Nanobody substitutions against a PqqD family protein

The target, a PqqD family protein from Bacillaceae: MKKKIYILKKDIFFDKNPEGIFILSPKGETLILDDEVAMVIWKEFNENSHLTNENLVGKLLIDFNLDVTFKERVENDVTRFFAELLNHGLIEEREYELHESIH

The starting binder, a nanobody: QVQLVESGGALVQPGGSLRLSCAASGFDFSRFATRWYRQAPGKEREWVAGISSLRGRTKYEDSVKGRFTISRDDARNTVYLQMNSLKPEDTAVYYCAKRDSDDFISEGMYWGQGTQVTVSS

Computed backbone of the complex, before any changes:
């Protein structure tokens, strides 16, 4: 069984303003995050060695005090945002093979 | 085509109140954070307030905190700015704005045409 994890690229410069988060990408682009969920995900990448979709969805529901009816919306948003972060060269995707215990 | 249309700007005396509206069309309004900016004569455009799409969380620039209230009505595709205790320093053209991409990551903003607020005796 394969599990995907996501890791922030090293030495990404960013600045937090009331307007949002401004990121200097490795490609030399100045990027803007102004969505509240996206900004929380960015903070999580900076505070953790790696992230998974599952861990983030649970945390976001709690942090934003959202009931389970928001789960699909949050899952879709996380998936879309990770794809954007990959496309801009801000994170890496890695796969780990998980070996299930026979016991 | 994306449209943001501000209205409600007027001439008002110091201490007065105004309610600005920003009517949105041409995009899925419910998926976008929206914000108000203002530009006074001879100054750079400055951020005033913002409201998120998911929970309607609000943030304010320090000089307007406690006097201005941003709100949204997703059923009417409209953002409001309630401005109380107005001061001459609040005189500006007020713009609503959203990021200029359907993506979460953007390089710019889409702006409305603005509405003039003048606070004078």
């Amino acid at each position: 069984m394969k599990k995907k994890i996501y890791i922030l690229k090293k030495d990404i410069f960013f600045d937090k303003n009331p307007e949002g988060i401004f990121i200097l990408s490795p490609k030399g682009e100045t990027l803007i995050l102004d969505d509240e969920v996206a900004m929380v995900i960015w903070k999580e990448f900076n505070e953790n060695s790696h992230l998974t979709n599952e861990n983030l969805v649970g945390k976001l529901l709690i942090d934003f005090n959202l009931d389970v009816t928001f789960k699909e919306r949050v899952e879709n948003d996380v998936t879309r945002f990770f794809a954007e972060l990959l496309n801009h060269g801000l994170i890496e995707e890695r796969e780990y093979e998980l070996h299930e215990s026979i016991h | 085509q994306v449209q943001l249309v501000e209205s409600g700007g007027a001439l008002v005396q110091p201490g007065g109140s105004l309610r600005l509206s920003c009517a949105a069309s041409g995009f899925d309004f419910s998926r976008f954070a929206t914000r108000w900016y203002r530009q006074a004569p001879g100054k750079e455009r400055e951020w005033v307030a913002g409201i998120s799409s998911l929970r309607g969380r609000t943030k304010y620039e320090d000089s307007v905190k406690g006097r201005f209230t941003i709100s949204r009505d997703d059923a009417r595709n409209t953002v409001y700015l309630q401005m109380n205790s107005l001061k001459p320093e609040d005189t500006a053209v007020y713009y609503c704005a959203k990021r200029d991409s359907d993506d979460f990551i953007s390089e710019g903003m889409y702006w409305g045409q603005g509405t003039q607020v003048t606070v004078s005796s």

The site on the target combines a strand (E29 to L33), an acidic stretch (D34 to E36), a helical surface bearing hydrophobic F81 and L85, and flanking patches around E19 and F64. Residues are numbered sequentially along each chain, without an antibody scheme. All structures and outcomes here are computed, and real binding may differ. Each mutant is made from and compared with the incumbent, the best design so far.

Mutant 1. Q: Binder D103 lies against the similarly charged target E84, and binder S106 forms a backbone hydrogen bond with target I32. What follows from D103->E with S106->E? A: Predicted binding is greatly reduced. The binder cannot be placed reliably, so there are no new contacts to read. Longer acidic side chains may suit this acidic site poorly.

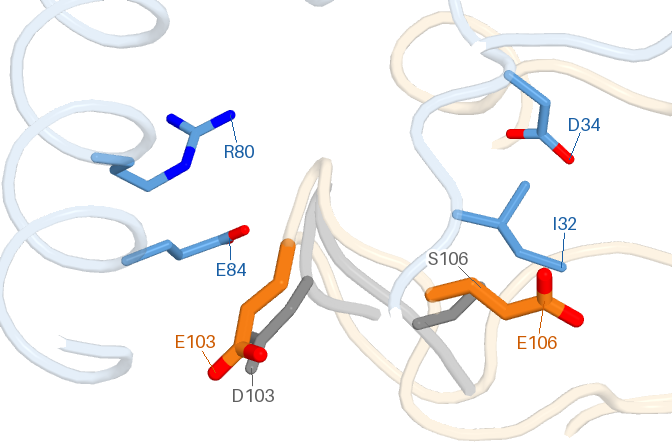
D103->E and S106->E are shown with old side chains in gray, new ones in orange, and target I32, D34, R80 and E84 in blue. Only one of the repeated predictions is pictured each time, with dashes for its possible hydrogen bonds; the text follows the consensus of the predictions, so the two can differ.

Mutant 2. Q: Binder F104 nestles among target D35, A38, D77, R80, F81 and E84. How does F104->W fare alongside S106->E, at the backbone link to target I32? A: The calculation strongly disfavors the pair and yields no dependable complex. Tryptophan may be too large, but S106->E, shared with mutant 1, could account for the loss.

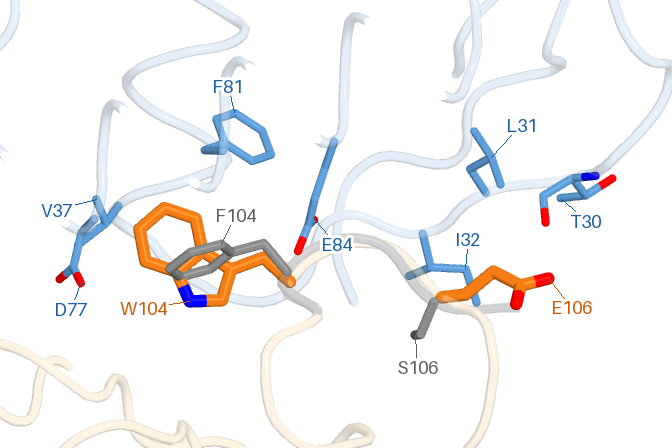
F104->W and S106->E appear with target I32, V37, D77, F81 and E84.

Mutant 3. Q: Binder R99 makes a salt bridge with target D34. What if R99->K accompanies S106->E beside target I32? A: Predicted affinity falls sharply, and the binding geometry is uncertain. Lysine keeps the positive charge, so suspicion rests on the recurring glutamate, although it is never tested alone.

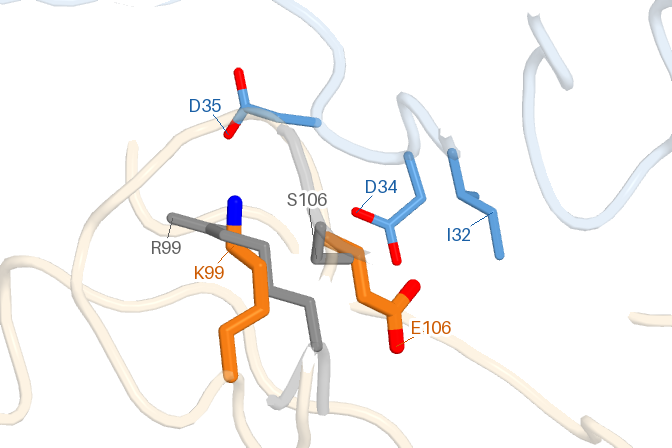
R99->K and S106->E are drawn beside target I32, D34 and D35.

Mutant 4. Q: Binder R31 sits near the positive target R80, while binder I105 touches target L31, L33, F81, E84, L85 and H88. What do R31->E and I105->K do? A: They are predicted to be highly deleterious, with no credible docking. Pushing a lysine into a mostly hydrophobic pocket probably outweighs any relief of charge repulsion.

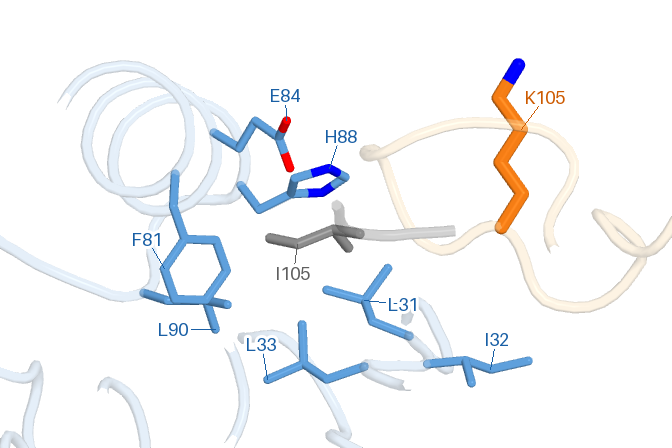
I105->K is laid onto the earlier design's pose among target L31, L33, F81 and H88.

Mutant 5. Q: The ring of binder F104 lies against target A38 and F81, with acidic D35, D77 and E84 around it. What about F104->R alone? A: Predicted binding is greatly reduced, and no reliable arrangement emerges. The pocket appears to need a nonpolar ring more than a partner for the surrounding acids.

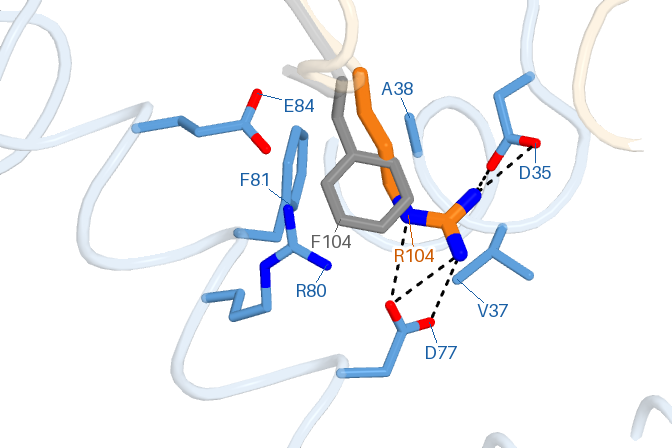
F104->R is shown among target D35, A38, D77, F81 and E84.

Mutant 6. Q: In CDR2, binder S52 hydrogen-bonds to target E36; in CDR3, M109 only grazes target D34. How do S52->Y and M109->Y fare? A: Predicted affinity rises, and this mutant becomes the incumbent. Y52 rests on target E36 and M39, Y109 meets target I32, and binder D103 gains a salt bridge to target R80. Added nonpolar contact plausibly helps, though neither tyrosine can be credited separately.

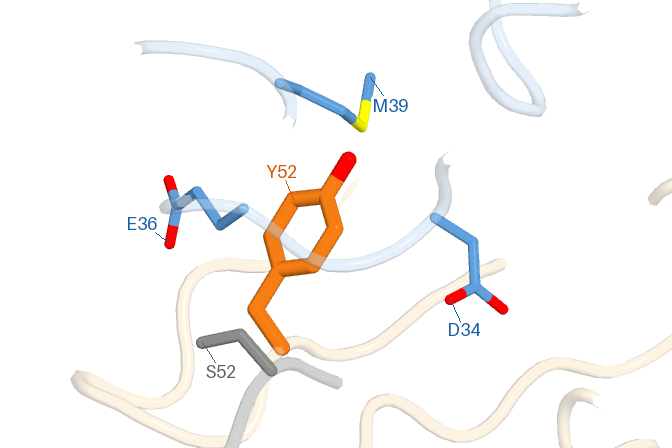
S52->Y appears beside target D34, E36 and M39.

Mutant 7. Q: Binder S106 pairs with target I32 through its backbone. What happens with S106->R? A: This single substitution is strongly disfavored by the calculation, leaving the binder's placement unresolved. Since the glutamate mutants also lose, limited room beside the strand seems a likelier cause than the sign of the charge.

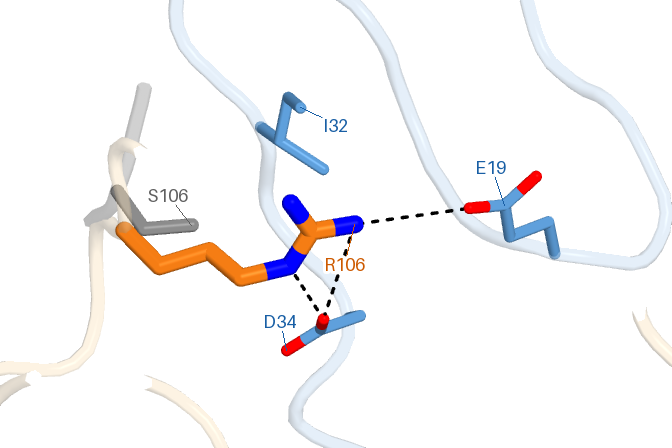
S106->R is drawn with target E19, I32 and D34.

Mutant 8. Q: Binder R57 forms a salt bridge with target E36, and binder G108 brushes target I32. What comes of R57->L with G108->N? A: Predicted affinity falls steeply. L57 touches target E36 without pairing its charge, N108 finds no stable contact, and binder Y52 spreads onto target D34 and D35. Losing either the charge or glycine's flexibility could matter; the contacts do not settle which.

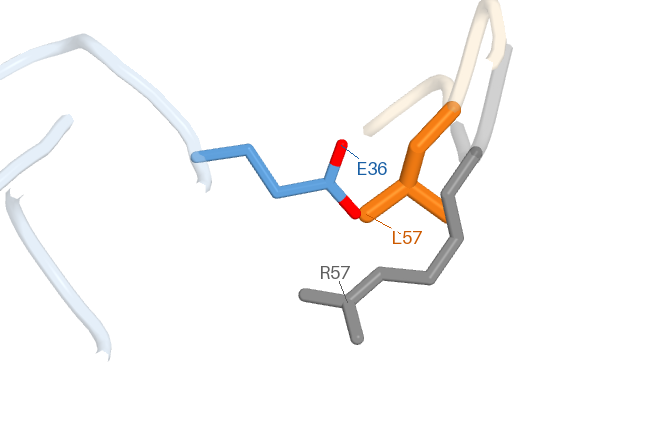
R57->L is shown next to target E36.

Mutant 9. Q: Binder Y52 leans on target E36 and M39, and binder Y109 on target I32. What is the effect of Y52->R with Y109->F? A: Predicted binding is essentially unchanged, so the incumbent stays. R52 keeps both neighbors and adds hydrogen bonds to the backbone of target P18 and D34. F109 still meets target I32, suggesting that the tyrosine hydroxyl is dispensable.

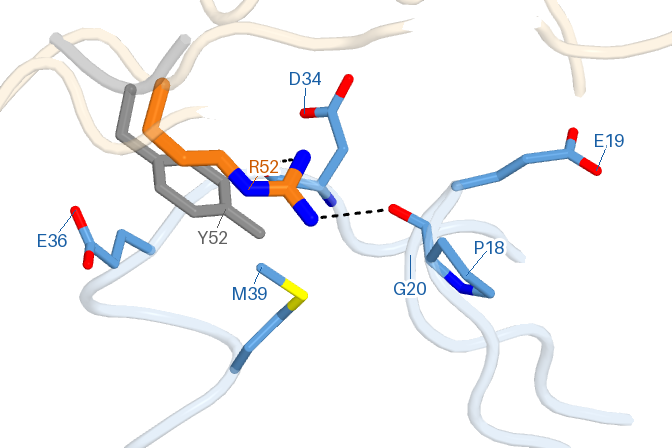
Y52->R appears with target P18, D34, E36 and M39.

Mutant 10. Q: Binder R99 pairs with target D34, and binder F104 fills the pocket by target A38 and F81. Where do R99->N and F104->H lead? A: The pair is predicted to be severely deleterious, and the model offers no trustworthy complex. Removing a salt bridge and making the ring more polar may both contribute.

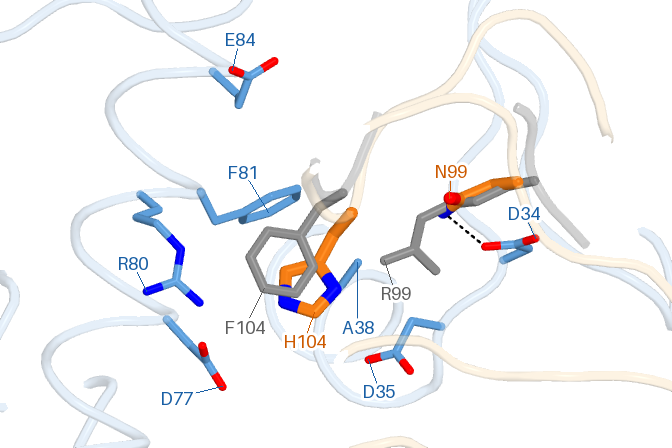
R99->N and F104->H are shown with target D34, A38, F81 and E84.

Mutant 11. Q: Binder R55, in CDR2, hydrogen-bonds to the backbone of target F64 and N65 and touches L66. How does R55->Y compare? A: Predicted binding is greatly reduced. Yet Y55 contacts target V37, F64, L66 and V74 and hydrogen-bonds to D77, while binder L54 loses target F64. These contacts do not readily explain the drop, though arginine's charge and backbone bonds may be worth more than the added packing.

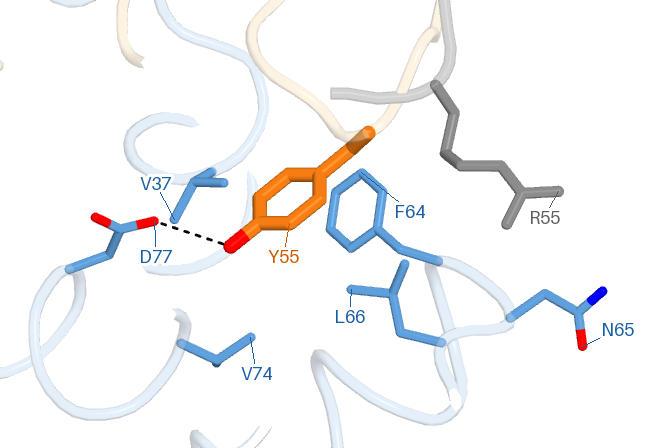
R55->Y is drawn among target V37, F64, N65, L66, V74 and D77.

Mutant 12. Q: Binder F104 reaches target D35, A38, D77, R80 and F81, whereas binder G108 hardly meets target I32. What do F104->V and G108->Y bring? A: Predicted affinity falls, though less drastically than in the earlier losses. V104 keeps target D35, F81 and the backbone bond to E84 but loses the rest. Y108 adds little, and binder R99 fits less closely against target D34. Valine probably underfills the pocket.

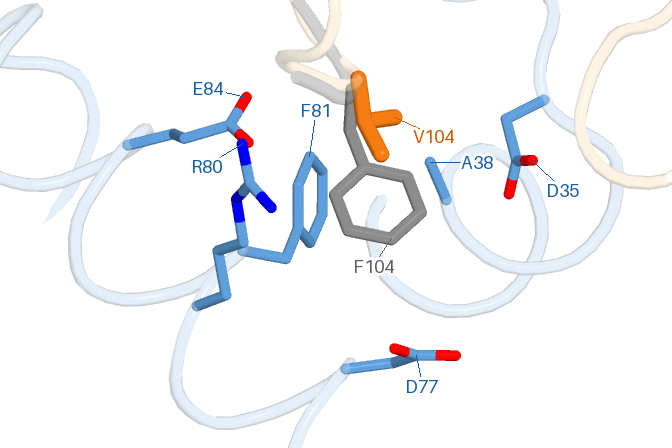
F104->V appears among target D35, A38, D77, R80 and F81.

Mutant 13. Q: Binder A33, in CDR1, makes only glancing contact with target D34. What does A33->P do? A: Predicted binding is improved, and the proline joins the incumbent. P33 sits against target D34, and binder R99 gains a salt bridge to target D35. The ring may fill a small gap while stiffening the loop.

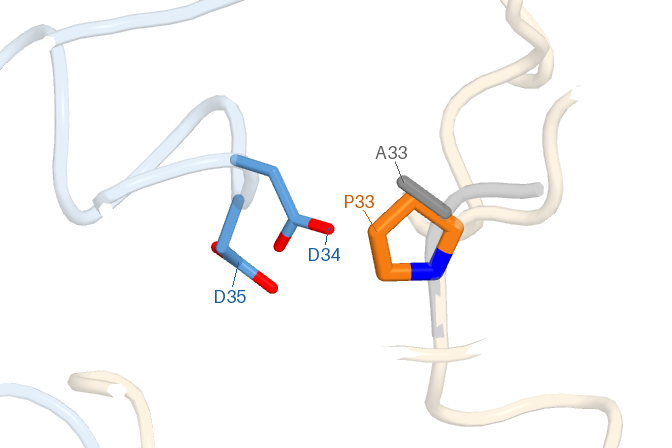
A33->P is shown beside target D34 and D35.

Mutant 14. Q: Binder S106 and Y109 both meet target I32, one by a backbone bond and the other by packing. What of S106->A with Y109->R? A: The pair is predicted to be about neutral and is not kept. A106 preserves the backbone bond, while R109 trades target I32 for a salt bridge and hydrogen bond with E19. Losing the links from binder R99 to target D35 and binder D102 to target R80 may offset that gain. The serine hydroxyl appears unnecessary.

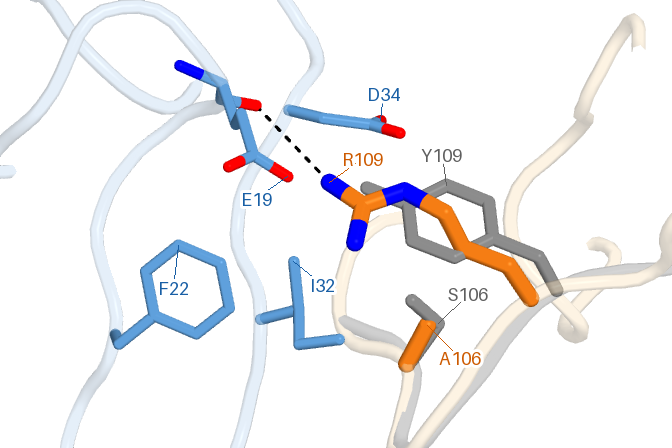
S106->A and Y109->R are drawn with target E19, F22, I32 and D34.

Mutant 15. Q: Binder R35 contacts target E19 and forms a salt bridge with D34, while binder Y52 covers target E36 and M39. How do R35->K and Y52->S fare? A: The calculation favors them, and both pass into the incumbent. K35 keeps the bridge but releases target E19, and S52 regains its hydrogen bond to target E36. Binder R55 now lies against that glutamate as binder R57 loses its bridge to it, and binder K59 reaches target P18. Smaller side chains may let this face settle better, but their shares cannot be separated.

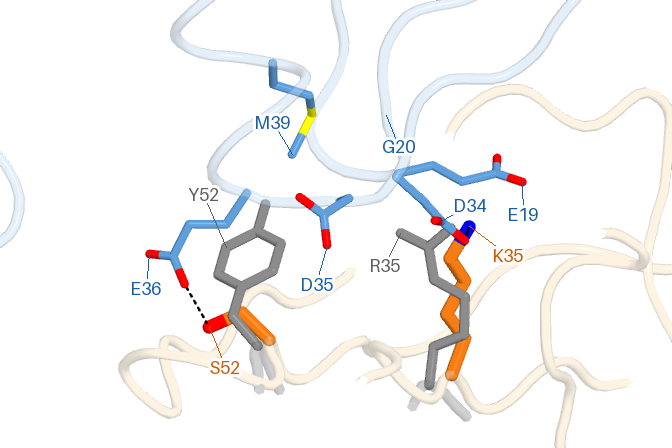
R35->K and Y52->S appear with target E19, D34, E36 and M39.

Mutant 16. Q: Binder R99 pairs with target D34, and binder I105 occupies the pocket lined by target L31, L33, F81 and L85. What follows from R99->Y and I105->Y? A: Predicted affinity falls a long way, with no well-defined binding mode. The lost charge pair, a crowded pocket, or both could be responsible.

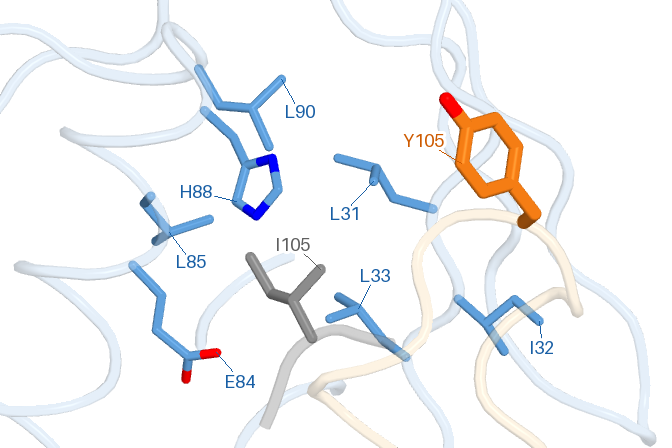
I105->Y is overlaid on the earlier design's pose with target L31, L33, L85 and H88.

Mutant 17. Q: Binder S52 hydrogen-bonds to target E36, and binder R99 balances the charge of target D34. What happens with S52->D and R99->L? A: They are predicted to be strongly deleterious. D52 brings negative charge close to target D35, L99 touches target I32 instead of D34, and binder R55 loses a salt bridge with target E36. Both substitutions plausibly weaken the charge match with the acidic stretch.

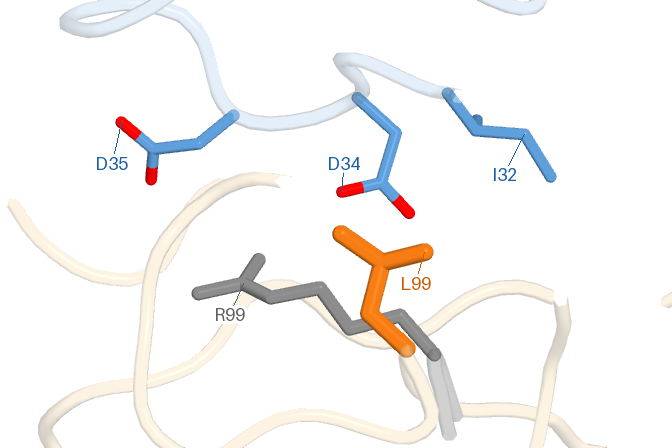
R99->L is shown with target I32, D34 and D35.

Mutant 18. Q: Binder S106 holds target I32 backbone to backbone. What does S106->V change? A: Predicted binding is greatly reduced. V106 keeps the bond and adds contact with target I32, but binder P33 leaves target D34 and binder S52 loses its hydrogen bond to target E36. New salt bridges form from binder K35 to target E19 and binder R57 to target E36. The branched side chain may nudge the whole binder out of its preferred position.

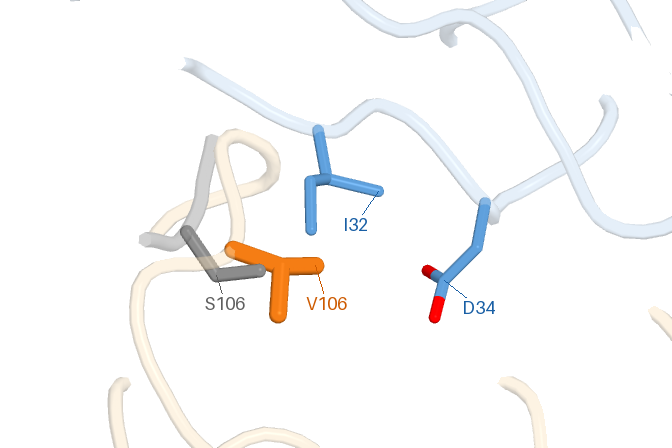
S106->V is drawn beside target I32 and D34.

The best design overall is mutant 15, which differs from the start by A33->P, R35->K and M109->Y. Its predicted binding is greatly improved over the start, and its interface is modelled with confidence.

Its sequence: QVQLVESGGALVQPGGSLRLSCAASGFDFSRFPTKWYRQAPGKEREWVAGISSLRGRTKYEDSVKGRFTISRDDARNTVYLQMNSLKPEDTAVYYCAKRDSDDFISEGYYWGQGTQVTVSS

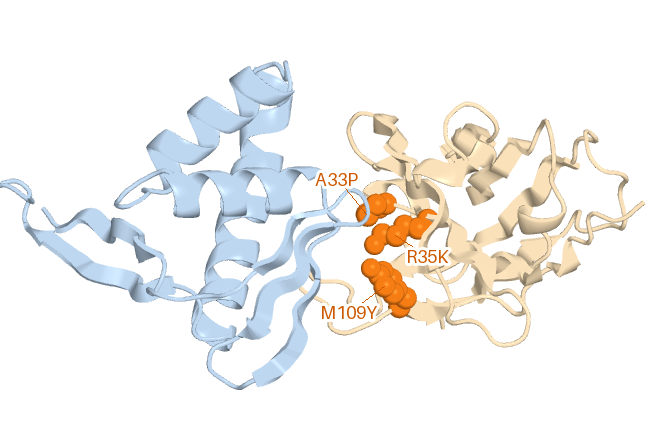
The whole final complex shows the target in pale blue and the binder in pale orange, with side chains that differ from the start as orange spheres.

The predictions favor a binder whose CDR3 places two hydrophobic side chains against the target's helical surface: phenylalanine at 104, by target A38 and F81, and isoleucine at 105, among target L31, L33 and L85. Binder position 106 should stay small, serine or apparently alanine, where its backbone pairs with target I32. Binder position 109 is more permissive, accepting an aromatic ring against target I32 or an arginine directed at target E19.

Around the target's acidic stretch, the calculation favors positive charge and a close fit. Binder K35 and R99 pair with target D34, with P33 alongside, while binder R55 and S52 engage target E36. Binder position 52 also tolerates tyrosine or arginine. Framework Y37 and W47 cover the patch at target P18 and E19, though they are never varied.

The clearest things to avoid, each disfavored on its own, are arginine at binder position 104, arginine or valine at 106, and tyrosine at 55. Paired substitutions also argue, less directly, against replacing binder R99 or I105, shrinking F104, or adding acidic side chains near target D34 to E36.